The target is Activator of Hsp90 ATPase homologue 1/2-like C-terminal domain-containing protein, from bacteria.

Target sequence: MKQHFDIFIRAPRQRVWATMLEAPTYEQWTSAFCEGSRFEGSWDPGARIRFLDPAGHGMVSEIAEHRPAEFVSIRHLGFIENGKEDTTSEAVRAWAPCYENYTFTEEAGGTRVNVVIDSFTGYEAMMADTWPRALASLKSLCERTN

Starting antibody Fv, with VH and VL each numbered sequentially: VH: QVQLQESGPGLVKPSETLSLTCTVSGFPVGTANGHWVRQAPGKGLEWLGVILPSEVTIYNTPFTSRLTISVDTSKNQFSLKLSSVTAADTAVYYCARSIKGALGHWGQGTLVTVSS VL: EIVLTQSPDFQSVTPKEKVTITCRASQSVIFGLHWYQQKPDQSPKLLIKHAKTLDSGIPSRFSGSGSGTDFTLTINSLEAEDAATYYCQQNNMGRFTFGQGTKLEIK

The predicted pose of the binder on its target:
Amino acid sequence: MKQHFDIFIRAPRQRVWATMLEAPTYEQWTSAFCEGSRFEGSWDPGARIRFLDPAGHGMVSEIAEHRPAEFVSIRHLGFIENGKEDTTSEAVRAWAPCYENYTFTEEAGGTRVNVVIDSFTGYEAMMADTWPRALASLKSLCERTN
Amino acid sequence: QVQLQESGPGLVKPSETLSLTCTVSGFPVGTANGHWVRQAPGKGLEWLGVILPSEVTIYNTPFTSRLTISVDTSKNQFSLKLSSVTAADTAVYYCARSIKGALGHWGQGTLVTVSS
Amino acid sequence: EIVLTQSPDFQSVTPKEKVTITCRASQSVIFGLHWYQQKPDQSPKLLIKHAKTLDSGIPSRFSGSGSGTDFTLTINSLEAEDAATYYCQQNNMGRFTFGQGTKLEIK
């Protein structure tokens, strides 16, 4: 099932995109999902990237497309459990691949961020509850004066 | 060393607003996830909500219409307001800090009694 | 919305015995399950974080295990000072819930 979220942020696309992907601020805005969430790897197109919680669980993924400050597409390939990747089991093959896509659009006075995700069955309500708070955190980080 | 300390009135009248402050030391309040947790006499722990470093708040669902958590970085404090209280809101109130989702630092708690 | 149900609610125990407390989640807990000890008139104290990891300064007689929906706190050789109420807690999607508590008393 696909879910859509969006937010308007009073900052240029370059700042919004950089704040979203840079490790220190990535960890801050994604804490709405899990305090201590992080990534390991590269955001370059085709690169392997791992999204991890403090226990070393998470997702192994690939950057399907990356146009800086315009579009980022993450293709989720499988689960990570205690540091061990699973991209081949029947449980994973039932849902993989799935996508998490970000679009950054210039609008008067700032940037519109559109998020489109493939949600797991049974998690739609949790995602609808959580994503707006995560995006509000991103907005707050982007709009701070430094 | 990290310390948290609750302060505020110990007695609040029904229908009024319960207001508490947590004063923190050993870390800047704006860098931490600050929580409020309460415990009615003889009962278990009940999570009320959290304020994130971004100042975004997450409230336990039953409290979303009555609860406000805020931060004052200049005083290194975060605070709780719970409106329209009843006797059911009588509890010990704790402030706490989480690291990676675990509540490792707690205040000593303050009893708030809701009574006429 | 994740409900944590502990078992048992209460247990009278003898020093040196092995004690097991369970915590069952209404949905899978992916992002963290933690355990706390609370003695009378004291604040809760973190014991175990992320299901298995002892917090700093916690005696090795305490251990945690489990994943998904079923978690266990074990005290391998109970000491008199372990008489307390124990709580599990989860933090999926930024929302925290506690179990109802398990009270241990010394016989």
């Amino acid at each position: 099932m696909k879910q859509h979220f969006d937010i308007f942020i009073r900052a240029p696309r370059q700042r919004v995109w950089a704040t979203m992907l840079e490790a220190p601020t990535y960890e801050q805005w994604t804490s709405a999902f899990c305090e201590g969430s992080r990534f390991e790897g590269s955001w370059d197109p085709g690169a392997r990237i791992r999204f991890l919680d403090p226990a070393g669980h998470g997702m192994v993924s690939e950057i399907a497309e990356h146009r800086p400050a315009e579009f980022v597409s993450i293709r989720h390939l499988g689960f990570i459990e205690n540091g061990k990747e699973d991209t081949t089991s029947e449980a994973v093959r039932a849902w993989a691949p799935c996508y998490e896509n970000y679009t950054f659009t210039e609008e008067a006075g700032g940037t519109r961020v559109n998020v489109v995700i493939d949600s797991f069955t049974g998690y739609e309500a949790m995602m609808a509850d959580t994503w707006p708070r995560a995006l509000a955190s991103l907005k707050s980080l982007c709009e701070r004066t430094n | 060393q990290v310390q948290l300390q609750e302060s505020g009135p110990g007695l609040v009248k029904p229908s009024e607003t319960l207001s508490l402050t947590c004063t923190v030391s050993g870390f800047p309040v704006g860098t931490a996830n600050g929580h409020w947790v309460r415990q009615a006499p003889g009962k278990g722990l009940e999570w009320l909500g959290v304020i994130l470093p971004s100042e975004v708040t997450i409230y336990n669902t039953p409290f979303t219409s009555r609860l406000t958590i805020s931060v004052d970085t200049s005083k290194n404090q975060f605070s709780l307001k719970l409106s329209s209280v009843t006797a059911a809101d009588t509890a010990v109130y704790y402030c706490a800090r989480s690291i990676k989702g675990a509540l490792g630092h707690w205040g000593q708690g303050t009893l708030v009694t809701v009574s006429s | 919305e994740i409900v944590l149900t502990q078992s048992p609610d209460f247990q009278s125990v003898t020093p040196k015995e092995k004690v097991t407390i369970t915590c069952r989640a209404s949905q899978s807990v992916i992002f963290g399950l933690h355990w706390y000890q609370q003695k009378p008139d004291q604040s809760p104290k973190l014991l175990i974080k992320h299901a298995k990891t002892l917090d700093s300064g916690i005696p090795s007689r305490f251990s945690g295990s489990g994943s998904g929906t079923d978690f266990t706190l074990t005290i391998n050789s109970l000491e008199a000072e372990d008489a307390a109420t124990y709580y599990c807690q989860q933090n999926n999607m930024g929302r925290f819930t506690f179990g109802q508590g398990t009270k241990l008393e010394i016989k």

All structures and binding effects described here are predicted by computation, not measured in a laboratory.

## VL G32K

What happens when CDR-L1 takes the substitution VL G32K?

The mutant is predicted to bind worse than the starting design, which remains the template for the next substitution. VL G32 has no consistent contact with the target, and with lysine the complex cannot be modelled reliably, so the contacts do not explain the loss.

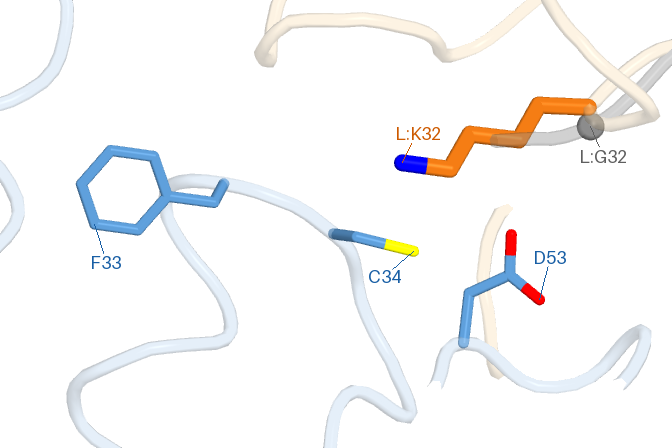
VL G32K overlaid on the template's pose near target F33, C34 and D53, with the old side chain in gray, the new one in orange and target residues in blue. Here and below, any dashes link polar atoms that lie close in one sampled model; the text goes by what most predictions agree on, which may be fewer bonds.

## VH S54T

Does adding a methyl group in CDR-H2, through VH S54T, matter?

It is predicted to strengthen binding, and this mutant becomes the template. Like serine, threonine rests against target S137, hydrogen-bonds to it and makes a backbone hydrogen bond with target S140. It also reaches target L141, suggesting that the methyl adds nonpolar contact while the hydroxyl keeps its role. Elsewhere, VH I99 gains a backbone hydrogen bond to target E35.

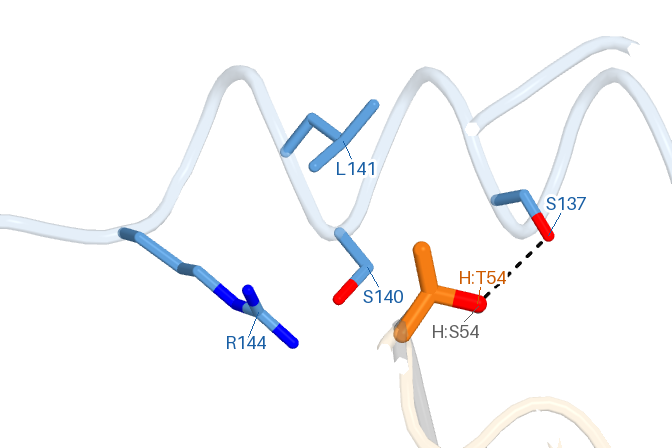
VH S54T with target S137, S140, L141 and R144.

## VL I30F and G32K

How do VL I30F and G32K fare together in CDR-L1?

The double mutant is predicted to bind far better, and both substitutions are carried forward. VL I30 only grazes target D53, H57 and Y123, and its phenylalanine replacement has no lasting target contact. VL G32 just brushes target D53 in this template, whereas lysine lies against target C34 and D53, where the acidic aspartate may suit its positive charge.

Other contacts shift too. Framework residue VL I2 meets target M126, VL F31 trades target C34 for H57 and E81, and VL M93 loses its backbone hydrogen bond to target R133. Since VL G32K alone is computed to be unfavorable in the starting design, its effect may depend on VL F30, VH T54 or both. Neither new substitution can take the credit alone.

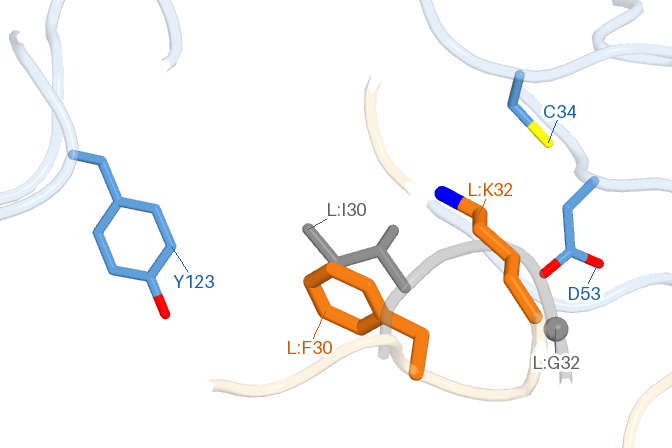
VL I30F and G32K with target C34, D53 and Y123.

## VL N91M

What does VL N91M do in CDR-L3?

It is computed to be strongly unfavorable, so the template keeps asparagine. VL N91 makes only glancing contact with target F33, C34 and E35, and the mutant has no dependable binding pose. The longer, nonpolar methionine may not fit there, though such light contacts cannot establish the cause.

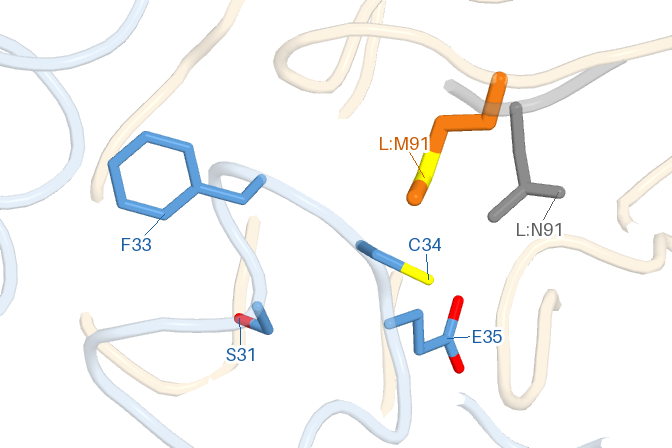
VL N91M overlaid on the template's pose, with target S31, F33, C34 and E35.

## VH G101K

How does binding respond to VH G101K in CDR-H3?

The mutant is predicted to bind much worse and is set aside. VH G101 makes a backbone hydrogen bond to target E35, while the lysine version cannot be placed on the target with confidence. A positive charge near glutamate looks attractive, but this close backbone approach probably depends on glycine's small size or flexibility.

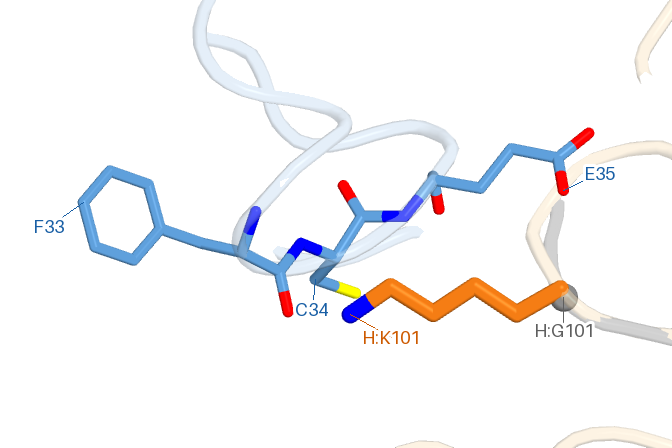
VH G101K overlaid on the template's pose, with target F33, C34 and E35.

## VL R95W

What follows from trading charge for an aromatic ring with VL R95W in CDR-L3?

The substitution is predicted to weaken binding greatly, and arginine stays. VL R95 forms a salt bridge with target D129, although it also lies near the positive target R133. Tryptophan gives up the bridge and merely skims R133. Any relief from repulsion appears to be outweighed by the lost charge pair or the ring's bulk.

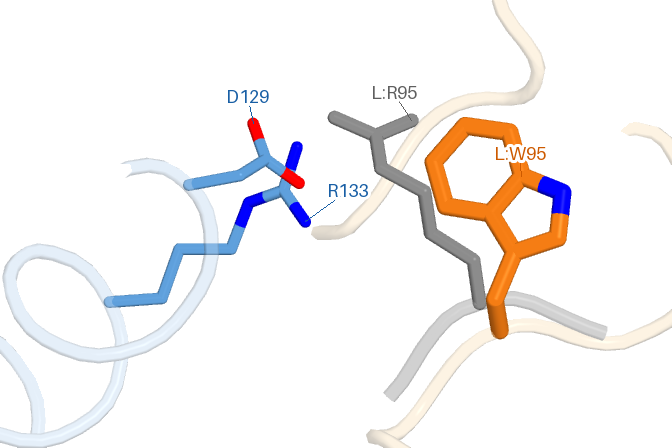
VL R95W with target D129 and R133.

## VH V56Y

Does enlarging a CDR-H2 side chain with VH V56Y help or hurt?

This mutant is predicted to bind far worse, leaving the template unchanged. VH V56 nestles against R133, A136 and S137 on a target helix, and tyrosine yields no trustworthy model of the complex. A likely reading is that the helix sits close enough to suit a compact side chain but not a large ring.

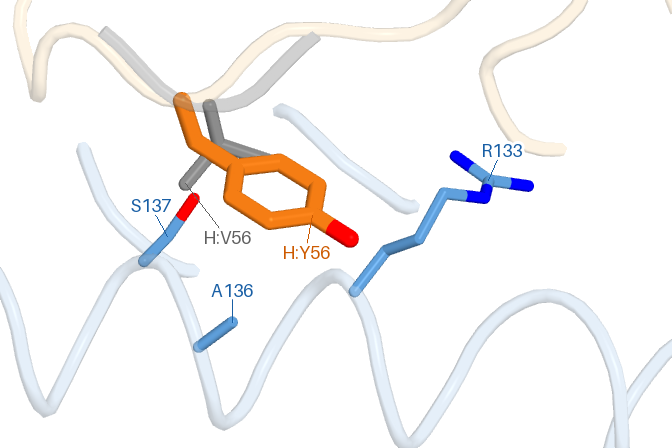
VH V56Y with target R133, A136 and S137.

## VL F31A

What is the effect of removing a CDR-L1 ring with VL F31A?

The change is computed to be favorable, and alanine joins the template. VL F31 leans on target H57 and E81, whereas alanine has only faint contact with target A55 and H57. Reduced contact does not itself explain the gain. Perhaps the ring is poorly suited to these polar neighbors, or constrains its own loop.

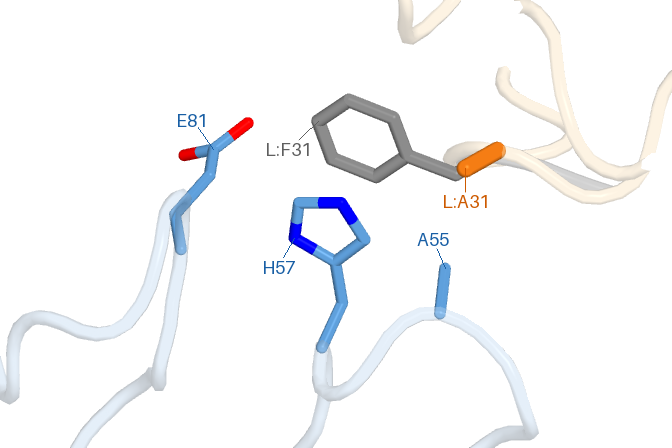
VL F31A with target A55, H57 and E81.

## VH K100T

How does VH K100T in CDR-H3 compare with the template?

It is predicted to weaken binding sharply and is not kept. VH K100 makes a backbone hydrogen bond to target E35 and lies against target P54. With threonine, the binding pose is uncertain. Lysine's long hydrocarbon stem may be what suits the proline, and a short, branched replacement could also disturb the backbone beside E35.

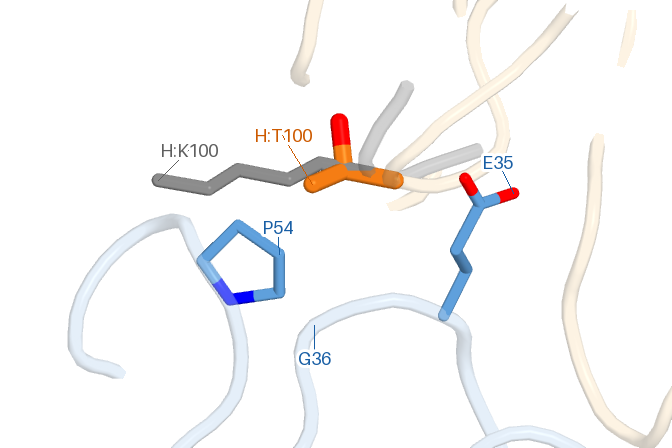
VH K100T overlaid on the template's pose, with target E35, G36 and P54.

## VL R95K

What if VL R95K swaps one basic residue for another in CDR-L3?

The substitution is computed to be roughly neutral, so the template retains arginine. Lysine preserves both the salt bridge with target D129 and the proximity to target R133. Set beside the tryptophan mutant, this suggests that positive charge on a flexible side chain matters more here than arginine's particular shape.

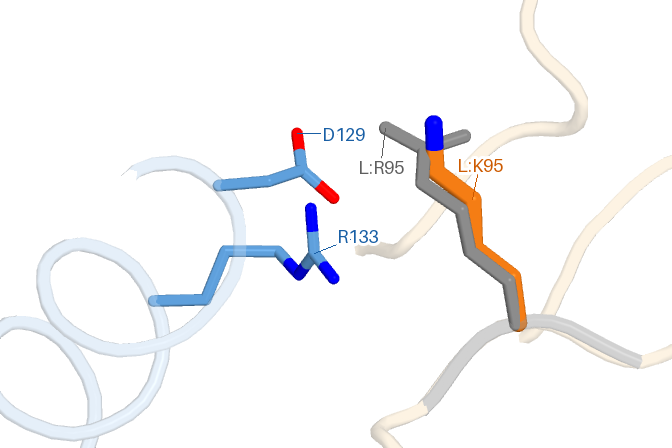
VL R95K with target D129 and R133.

## VH P53D

What comes of replacing a CDR-H2 proline through VH P53D?

The mutant is predicted to bind better and becomes the template. Aspartate retains the backbone hydrogen bond that VH P53 makes with target R144, and it also settles against target Q28 and hydrogen-bonds to it. A carboxylate is a good partner for glutamine's amide, which plausibly explains the gain. Meanwhile, VH N33 loses its close packing with target E35 but keeps its hydrogen bond.

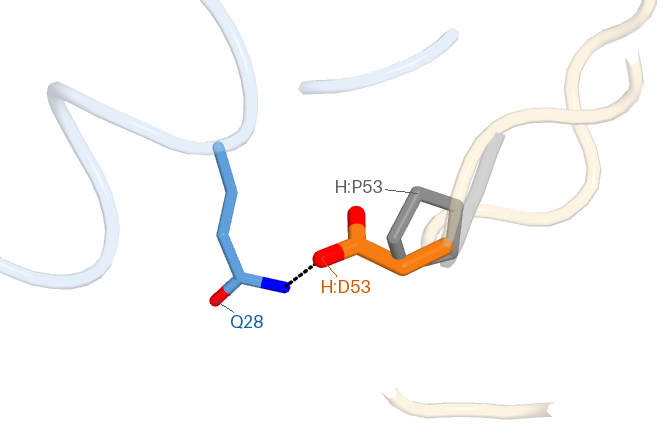
VH P53D with target Q28.

## VL G94L

How does VL G94L in CDR-L3 affect binding?

Leucine is computed to be highly unfavorable, and glycine stays. The backbone of VL G94 hydrogen-bonds to the backbone of target A32 and F33. The mutant adopts a different pose, in which leucine contacts target A128 instead. The original pairing seems to need the close approach or backbone angles that glycine allows.

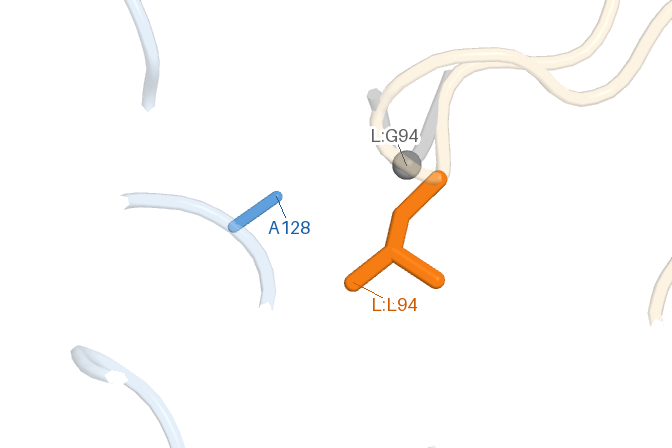
VL G94L with target A128, with the template overlaid on the mutant's pose.

## VH T54E

What happens when VH T54E adds a negative charge to CDR-H2?

The mutant is predicted to bind much worse, so threonine is retained. VH T54 engages target S137, S140 and L141, whereas glutamate loses those contacts and scarcely reaches target R144. Neighboring VH D53 also loses its hold on target Q28. Glutamate is probably too long for a site that accommodates serine and threonine, and the adjacent acids may repel each other.

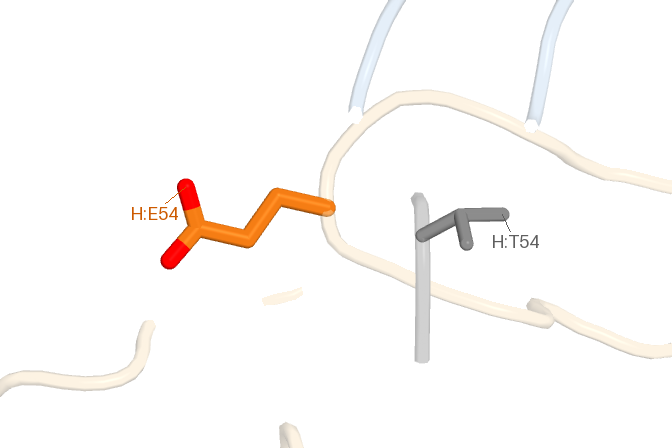
VH T54E with the template overlaid on the mutant's pose and no target residue near enough to draw.

## VL M93N

What does the shorter, polar side chain of VL M93N do in CDR-L3?

It is predicted to weaken binding severely, and the template keeps methionine. VL M93 fits against target F33, M126, M127 and T130, with backbone hydrogen bonds to F33 and T130. No reliable pose emerges for asparagine, which probably lacks the reach and nonpolar surface to cover this largely hydrophobic patch.

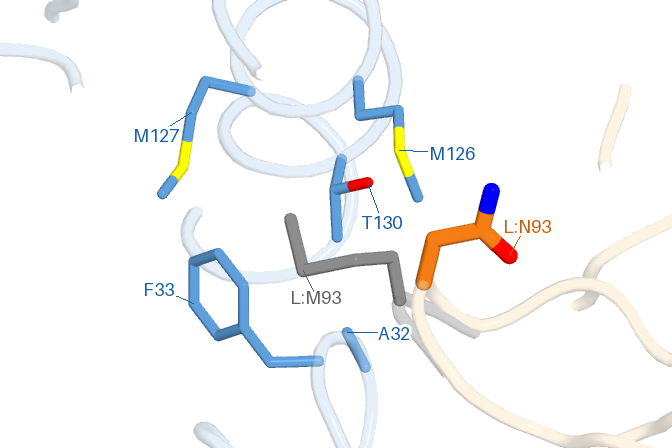
VL M93N overlaid on the template's pose, with target A32, F33, M126, M127 and T130.

## The resulting design

The best design of the series carries VH P53D and S54T with VL I30F, F31A and G32K. It is predicted to bind far better than the starting design, and its interface is modelled with confidence.

Its sequence: VH: QVQLQESGPGLVKPSETLSLTCTVSGFPVGTANGHWVRQAPGKGLEWLGVILDTEVTIYNTPFTSRLTISVDTSKNQFSLKLSSVTAADTAVYYCARSIKGALGHWGQGTLVTVSS VL: EIVLTQSPDFQSVTPKEKVTITCRASQSVFAKLHWYQQKPDQSPKLLIKHAKTLDSGIPSRFSGSGSGTDFTLTINSLEAEDAATYYCQQNNMGRFTFGQGTKLEIK

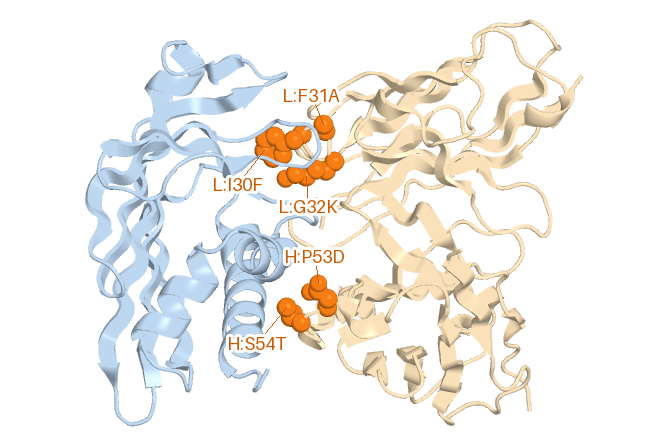
The whole final complex, with the target in pale blue, the binder in pale orange and side chains that differ from the start as orange spheres.

## What this target wants from a binder

The predictions favor close backbone contact with the target's A32 to E35 stretch. VL M93 and G94 pair with its backbone, while VH N33, S98, K100 and G101 hydrogen-bond to target E35. Glycine is preferred at VL 94 and VH 101, and the long lysine at VH 100, beside target P54. VL 93 favors methionine's long, nonpolar side chain against target F33, M126 and M127.

Along the target's helices, the predictions favor a positive arginine or lysine at VL 95 for target D129, a compact valine at VH 56, threonine at VH 54 for target S137 and L141, and a hydrogen-bonding aspartate at VH 53 for target Q28. In CDR-L1, they favor VL F30 and K32 as a pair, with a small alanine between them.

The changes to avoid are those predicted to weaken binding: adding bulk at VL 94, VH 101 or VH 56, putting short polar residues at VL 93 or VH 100, replacing the charge at VL 95 with a large ring, and introducing methionine at VL 91 or glutamate at VH 54.